# Shaping a nanobody against Terminal repeat-encoded protein

A tyrosine on one strand of Terminal repeat-encoded protein offers a binder both an aromatic ring and a hydroxyl group. Around it on this target lie small hydrophobic side chains, several lysines and a loop bearing a glutamate.

Target sequence: MSQFFTYTVYHTETAKVVAKNLFDASLVHLINKMIEKDIVKDINLEYYMNTRGVVIDMSRLLDDIESQGVFLFKRKLHG

Starting nanobody (VHH): QVQLVESGGGLVQPGRSLRLSCAASGYTFSDQPMAWYRQAPGKQRELVASILGDNLERYADSVKGRFTISRDNGKNTVYLQMNSLKPEDTAVYYCNVVEDDYWGQGTQVTVSS

Co-folded model of the target and the binder:
């Protein structure tokens, strides 16, 4: 029945797939881990969240991370 | 069935140019991340160039300034323009769909006097 979206994460310099077919929550979890490990820099997830801790501006979050030139995010429709 | 077919290889003299093409059947490239790899006899396969997005072309240091990756979504084709070819570029060149790890059969490029 349903269509759904996933994200795949690429490392730009090596063209490696970092993670494939992530739903929104899994993607946010991965990004948070990358921030904690200092792999993604200068990003505060709270800036993209509502008061309940849900990311509401995924497009801007991903654009800001992509601007650092290390990762690319591709959104895909399935179904 | 998905099939990737590379073409455009051949025997050329050093300093000359070749343009490789990778065409798909049973698959639409759209904005799929694509890469070119090469493998010389006795060596490991190595990444030559990738096109992950409109402004995200990357190249191996050994080919920077000489090779250009591009795509034409209207023709469902990815290209590798190879200028100023050197004997060290001699290899089988493979087209690769990065996300799904699909590979073509390869096309031989031989650069020799």
């Amino acid at each position: 029945m349903s269509q759904f979206f996933t994200y795949t994460v690429y490392h730009t310099e090596t063209a490696k797939v970092v993670a494939k077919n992530l739903f929104d929550a899994s993607l946010v979890h991965l990004i948070n881990k990358m921030i904690e490990k200092d792999i993604v820099k200068d990003i505060n997830l709270e800036y993209y969240m509502n008061t309940r801790g849900v990311v509401i501006d995924m497009s801007r979050l991903l654009d800001d991370i992509e601007s650092q030139g290390v990762f690319l995010f591709k959104r895909k429709l399935h179904g | 069935q998905v099939q990737l077919v590379e073409s455009g290889g051949g025997l050329v003299q050093p300093g000359r140019s070749l343009r490789l093409s990778c065409a798909a059947s049973g698959y639409t490239f759209s904005d799929q991340p694509m890469a070119w790899y090469r493998q010389a006899p006795g060596k490991q396969r190595e990444l030559v160039a990738s096109i992950l997005g409109d402004n995200l072309e990357r190249y191996a240091d050994s080919v920077k300034g000489r090779f250009t990756i591009s795509r034409d979504n209207g023709k469902n084709t990815v290209y590798l323009q190879m200028n100023s070819l050197k004997p060290e570029d001699t290899a089988v060149y493979y087209c690769n769909v990065v996300e799904d790890d699909y590979w073509g059969q390869g096309t031989q490029v031989t650069v020799s006097s």

Numbering runs sequentially along each chain and follows no antibody scheme. Every structure and binding verdict here comes from computation, not experiment.

At the start, the binder's Pro33 in CDR1 and Val98 in CDR3 rest against target Tyr10. Its framework Leu47 and CDR2 residues Leu52, Leu56 and Arg58 cover the target from Thr12 to Ala15, while its Glu99 and Asp100 pair with target lysines. Each candidate makes one or two swaps in the incumbent, the best design so far, and is compared with it.

## S50D/V98A

What happens when S50D adds a charge to CDR2 and V98A trims CDR3? The candidate ranks worse and cannot be placed reliably on the target. Alanine may give up valine's packing on target Tyr10, and aspartate may lack a partner near target Thr12 and Ala15, which the serine only grazes.

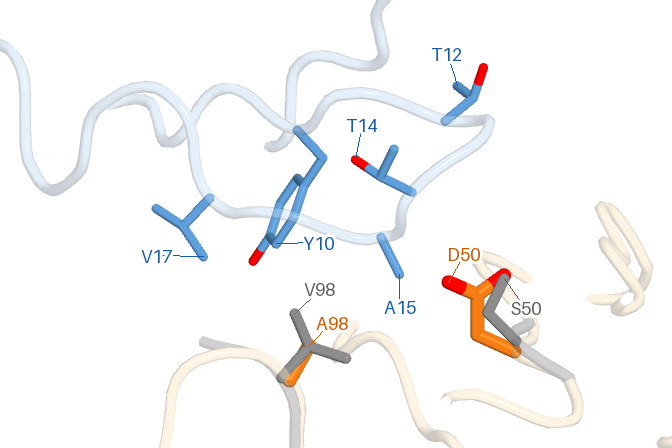
S50D/V98A overlaid on the earlier pose near target Tyr10, Thr12 and Ala15, with old side chains gray, new ones orange and target residues blue. Throughout, dashed lines are the polar contacts of just the one model drawn; the text counts only contacts that most of the models share.

## E99K

How does a charge reversal in CDR3, E99K, fare? Predicted affinity falls. Binder Glu99 hydrogen-bonds to target Thr8 and Tyr10 and forms a salt bridge with target Lys76. The variant's pose is uncertain, but lysine would probably be repelled by target Lys20 and Lys76.

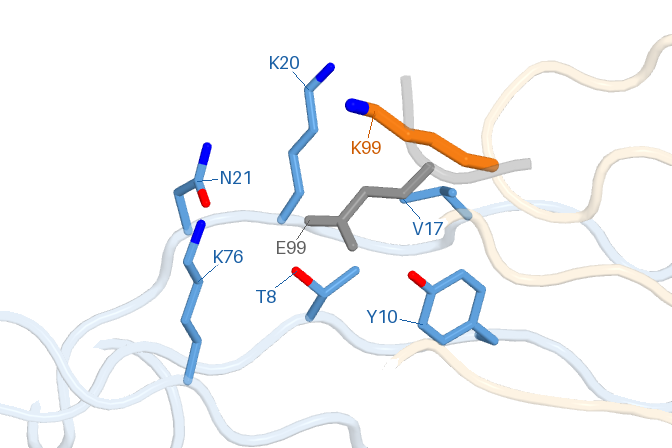
E99K beside target Thr8, Tyr10, Lys20 and Lys76.

## E99F

What about an aromatic ring there, with E99F? This swap is predicted to be deleterious, and no dependable pose emerges. Phenylalanine cannot make glutamate's side-chain hydrogen bonds or salt bridge, which suggests that packing alone is not enough here.

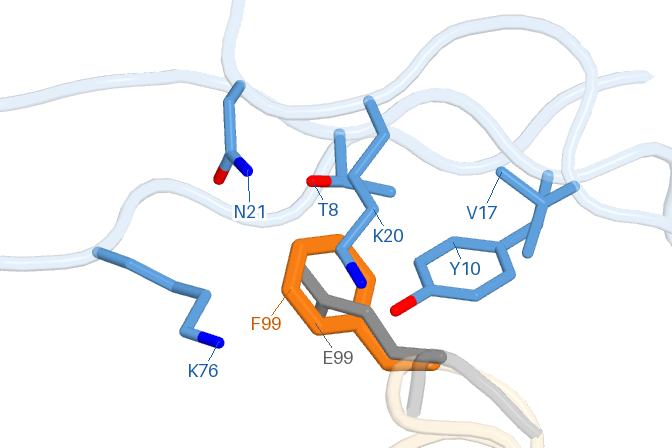
E99F overlaid on the earlier pose, with target Thr8, Tyr10 and Lys76.

## L56S/V98P

What comes of pairing a small polar residue with a rigid one in L56S/V98P? Predicted binding is reduced, and the binder's placement becomes unclear. Serine may lose leucine's packing on target Thr12, while proline replaces the valine against target Tyr10. This candidate cannot separate the two effects.

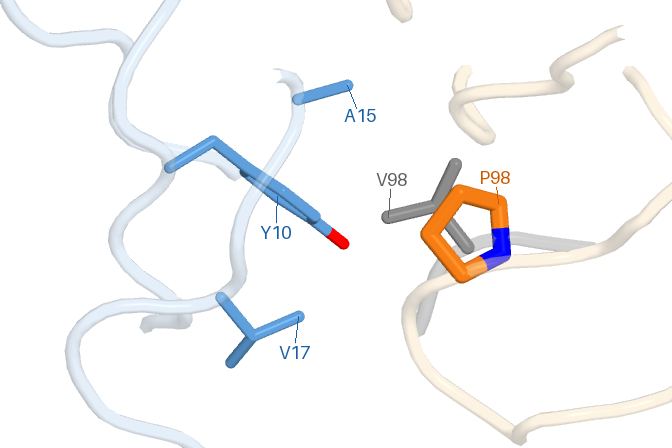
V98P overlaid on the earlier pose, with target Tyr10, Ala15 and Val17.

## G53S/R58K

How do two mild CDR2 swaps, G53S/R58K, compare? The candidate ranks better and becomes the incumbent. Binder Lys58 keeps arginine's salt bridge to target Glu13, but its packing shifts to target Thr12. Ser53, like the glycine, only brushes target Leu72 and Lys74.

Next door, binder Leu52 gains a backbone hydrogen bond to target Lys74. The loop may be sitting more snugly, though neither swap can claim the credit alone.

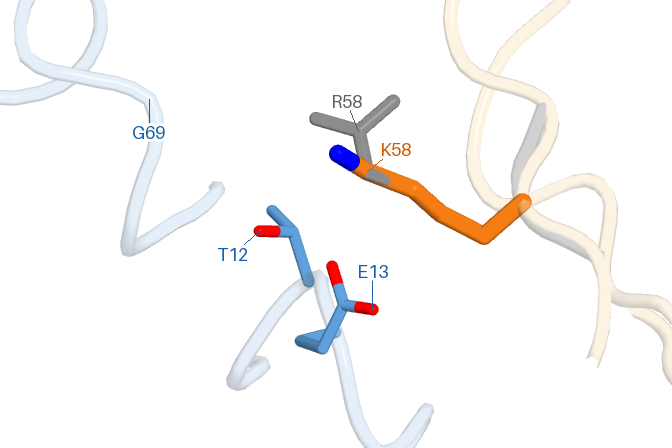
R58K beside target Thr12 and Glu13.

## D31S/L52K

What if D31S/L52K removes an acid from CDR1 and adds a base to CDR2? Predicted affinity falls sharply, with no trustworthy pose. Binder Asp31 hardly reaches target Lys74, whereas Leu52 lies against target Thr12 and Ala15. Burying a charge in place of that leucine is the likelier problem.

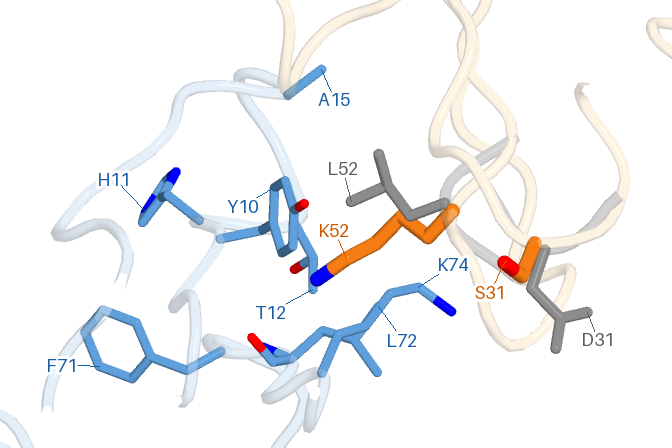
D31S/L52K overlaid on the earlier pose, with target Thr12, Ala15 and Lys74.

## P33L/S53H

How does the site respond to the larger side chains of P33L/S53H? The candidate ranks far worse, and its geometry is unresolved. Binder Pro33 sits against target Tyr10 and Lys74, with Ser53 skimming target Leu72 and Lys74. Either replacement could crowd this patch.

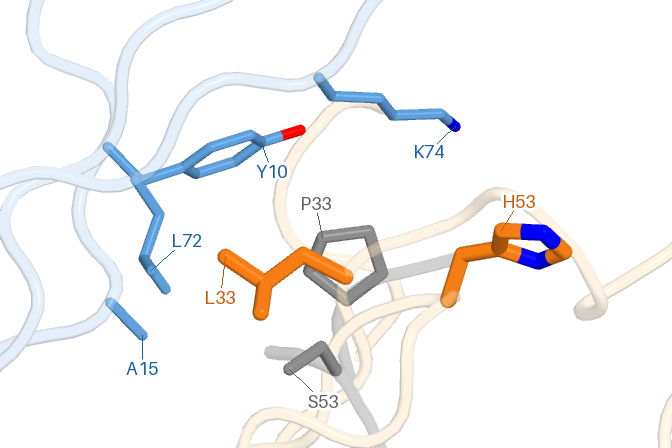
P33L/S53H beside target Tyr10, Leu72 and Lys74.

## K58G/V98F

What follows when K58G/V98F removes one side chain and enlarges another? Predicted binding is greatly reduced, leaving no credible pose. Glycine cannot keep lysine's salt bridge to target Glu13, and phenylalanine may be too large for valine's place against target Tyr10 and Ala15.

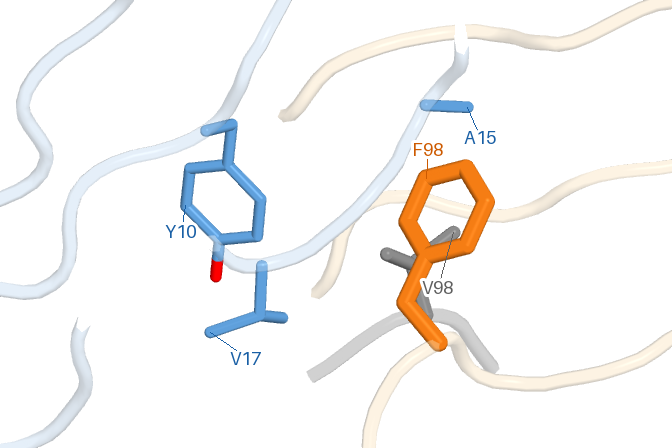
V98F overlaid on the earlier pose, with target Tyr10, Ala15 and Val17.

## E57I/V98P

What does E57I/V98P do, with isoleucine in CDR2 and proline in CDR3? It is predicted to boost binding, and both swaps carry forward. The contacts do not explain why. Binder position 57 has no lasting target contact before or after, Pro98 only skims target Tyr10, Ala15 and Val17, and Glu99 loses its packing on target Lys20.

Proline might stiffen the loop, or isoleucine might help indirectly. V98P also appeared in a losing pair on an earlier incumbent, so a loss for two swaps need not condemn each one.

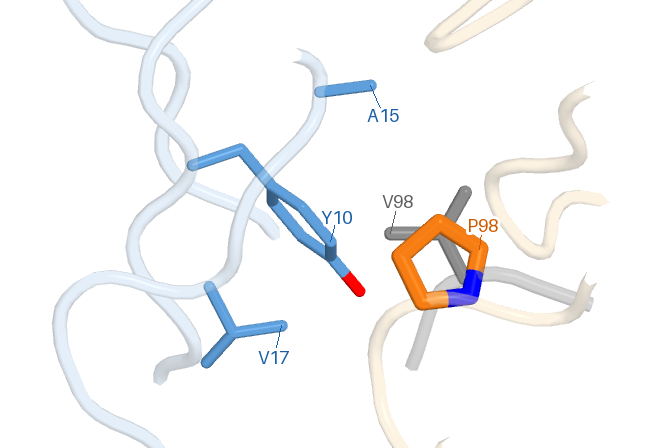
V98P beside target Tyr10, Ala15 and Val17.

## L52E/L56M

What happens when L52E/L56M exchanges both CDR2 leucines? The candidate ranks far worse and finds no reliable placement. Both leucines lean on target Thr12, with Leu52 also meeting target Ala15 and Leu56 meeting target Leu72. Methionine stays hydrophobic, so suspicion falls mainly on the glutamate.

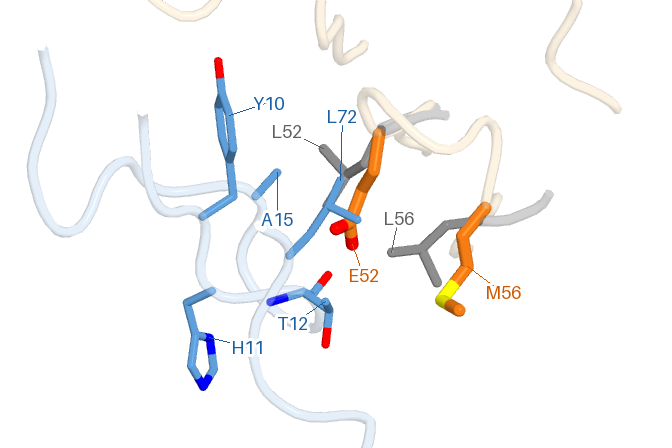
L52E/L56M overlaid on the earlier pose, with target Thr12, Ala15 and Leu72.

## Q32E

What is the effect of another acid in CDR1, Q32E? It is predicted to be neutral, so the incumbent stays. Glutamine lightly touches target Tyr10 and Lys76, and glutamate forms a salt bridge with that lysine. The cost of stripping water from the two charges may cancel their attraction.

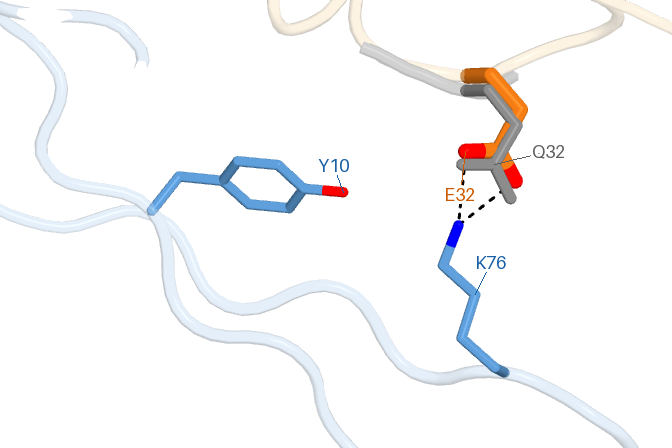
Q32E beside target Tyr10 and Lys76.

## D31Y

And if D31Y trades the neighbouring acid for a ring? Predicted binding is essentially unchanged, and the swap is not kept. Binder Asp31 has a backbone hydrogen bond to target Lys74, which tyrosine merely grazes. That bond seems to contribute little here.

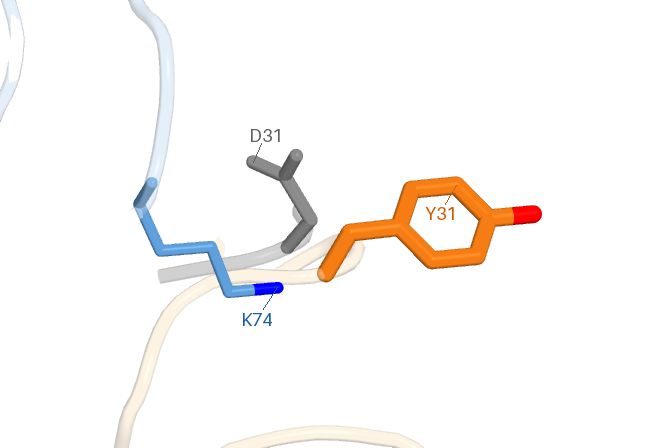
D31Y beside target Lys74.

## L52E

How does L52E behave alone? Predicted affinity drops steeply, and the pose is again uncertain. This swap is therefore enough for a large loss without L56M. Since the lysine variant at binder position 52 also fared badly, the surface at target Thr12 and Ala15 appears to prefer a hydrophobic partner to either charge.

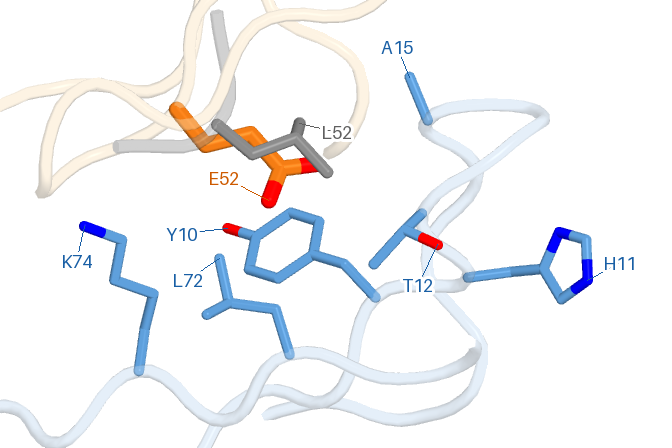
L52E overlaid on the earlier pose, with target Thr12, Ala15 and Lys74.

## D31N/L56Y

Where do the amide and aromatic ring of D31N/L56Y leave the design? It ranks worse. Binder Tyr56 keeps the packing on target Thr12 and Leu72 and adds a hydrogen bond to the backbone of target Gly69. However, Asn31 loses the backbone hydrogen bond to target Lys74, and binder Lys58 no longer rests on target Thr12. The ring may disturb its neighbours more than its new bond repays.

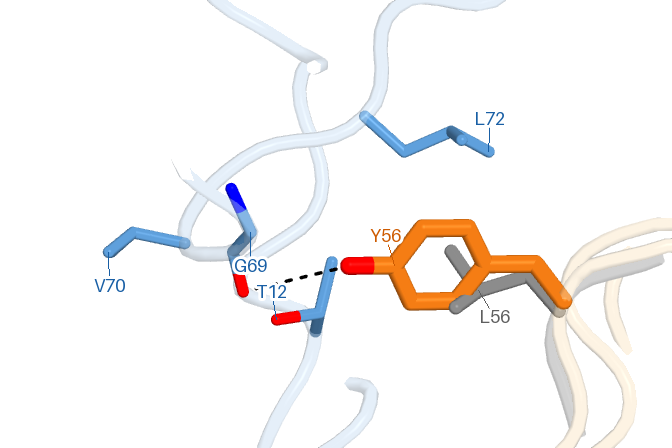
L56Y beside target Thr12, Gly69 and Leu72.

## P98S

What does a serine in CDR3, P98S, bring? It is predicted to diminish binding severely, and the complex cannot be modelled with confidence. Proline's light contact with target Tyr10, Ala15 and Val17 hardly accounts for so large a loss. Its rigidity or its nonpolar character may be what matters.

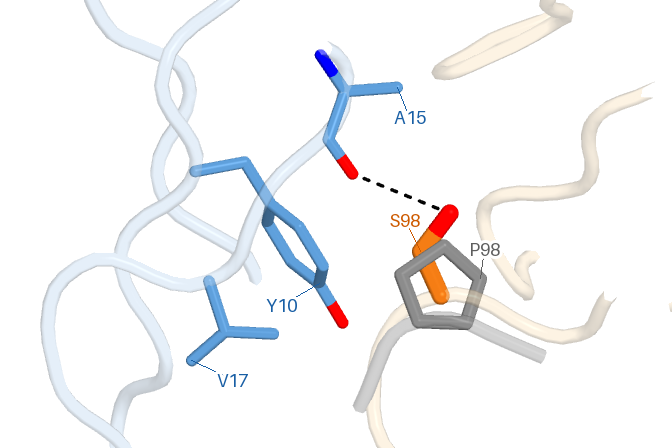
P98S beside target Tyr10, Ala15 and Val17.

## P33V

How does replacing the CDR1 proline, with P33V, turn out? Predicted affinity rises, making this the new incumbent. Valine keeps the packing on target Tyr10 but not on target Lys74, which now forms a salt bridge with binder Asp31. Binder Leu52 loses its packing on target Ala15.

A compact branched side chain may let CDR1 settle differently around the lysine. The longer leucine tried earlier may have been too bulky, although S53H clouds that comparison.

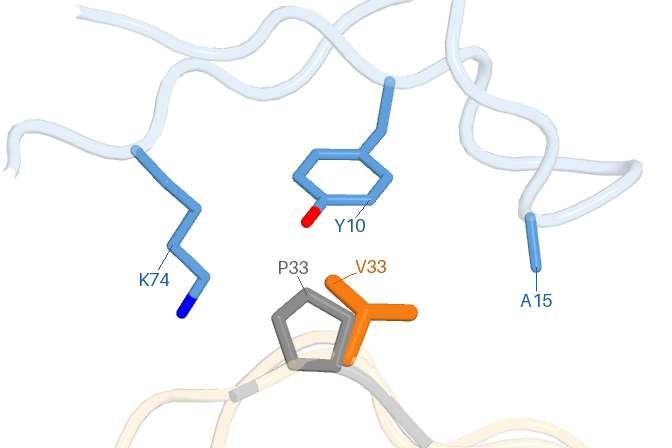
P33V beside target Tyr10, Ala15 and Lys74.

## E99K

What does E99K do in this incumbent? It ranks far worse, with no dependable pose. Binder Glu99 no longer bridges to target Lys76, but it still packs against and hydrogen-bonds to target Thr8, and has a backbone hydrogen bond to target Lys20. Lysine probably upsets this arrangement and adds positive charge to an already basic patch.

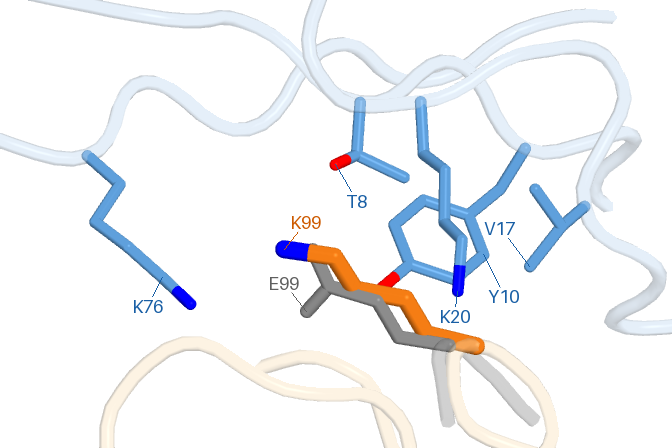
E99K overlaid on the earlier pose, with target Thr8, Lys20 and Lys76.

## P98D

How does an extra acid in CDR3, P98D, fare? Predicted binding is much reduced, and the binder's position is left in doubt. Proline now rests on target Ala15, whose methyl group offers nothing to a carboxylate. As with serine, both polarity and a looser backbone could be responsible.

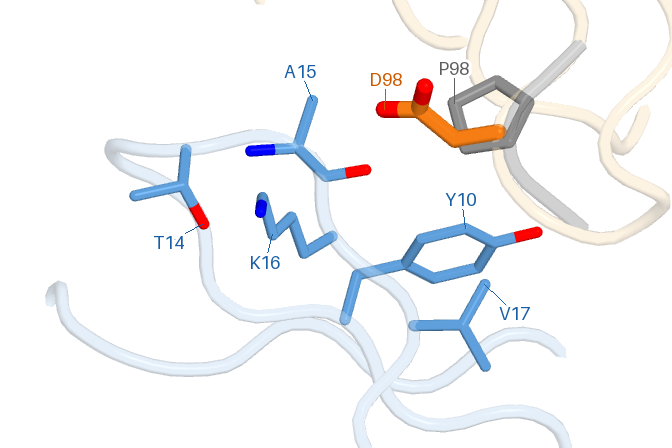
P98D overlaid on the earlier pose, with target Tyr10, Ala15 and Val17.

## T28D/E99K

What results when T28D/E99K combines an acid in CDR1 with the CDR3 charge reversal? The pair is predicted to be strongly deleterious and gives no reliable structure. Binder Thr28 has no persistent target contact, whereas Glu99 engages target Thr8 and Lys20. E99K alone causes a large loss, and the aspartate evidently does not offset it.

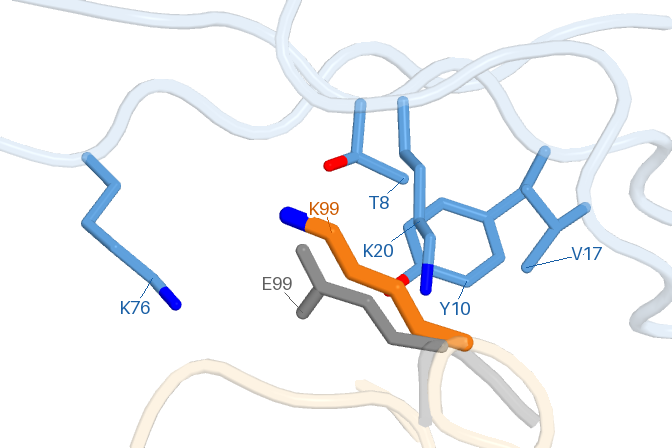
E99K overlaid on the earlier pose, with target Thr8, Tyr10 and Lys20.

## The design with P33V/G53S/E57I/R58K/V98P

The best design overall carries P33V/G53S/E57I/R58K/V98P. It ranks far better than the starting nanobody, and its interface is predicted with moderate confidence.

Final sequence: QVQLVESGGGLVQPGRSLRLSCAASGYTFSDQVMAWYRQAPGKQRELVASILSDNLIKYADSVKGRFTISRDNGKNTVYLQMNSLKPEDTAVYYCNVPEDDYWGQGTQVTVSS

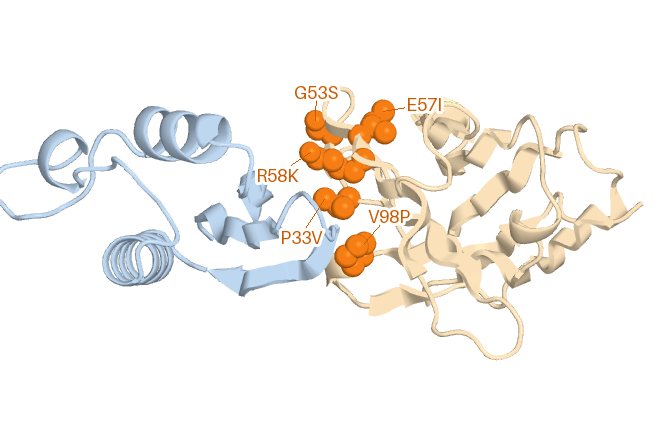
The whole final complex, with the target pale blue, the binder pale orange and side chains that differ from the start as orange spheres.

## What this target wants from a binder

The predictions favor modest hydrophobic side chains across the middle of the site. The binder's Val33 meets target Tyr10, its Pro98 meets target Ala15, and its Leu52 and Leu56 cover target Thr12 and Leu72. Framework Leu47 rests on target Thr14, though no swap tests it.

Around that patch, they favor complementary polar groups. Binder Lys58 pairs with target Glu13, Asp100 with target Lys20, and Asp31 with target Lys74, although position 31 tolerates tyrosine in an earlier incumbent. Binder Glu99, which hydrogen-bonds to target Thr8, outranks every replacement tried.

They argue against a charge at binder position 52, lysine or phenylalanine at 99, and serine or aspartate at 98. Bulky residues at 33, 53, 56 and 98 are also suspect, but only on evidence from paired swaps. An extra salt bridge or hydrogen bond does not guarantee better predicted binding, so weigh each new contact against what its neighbours lose.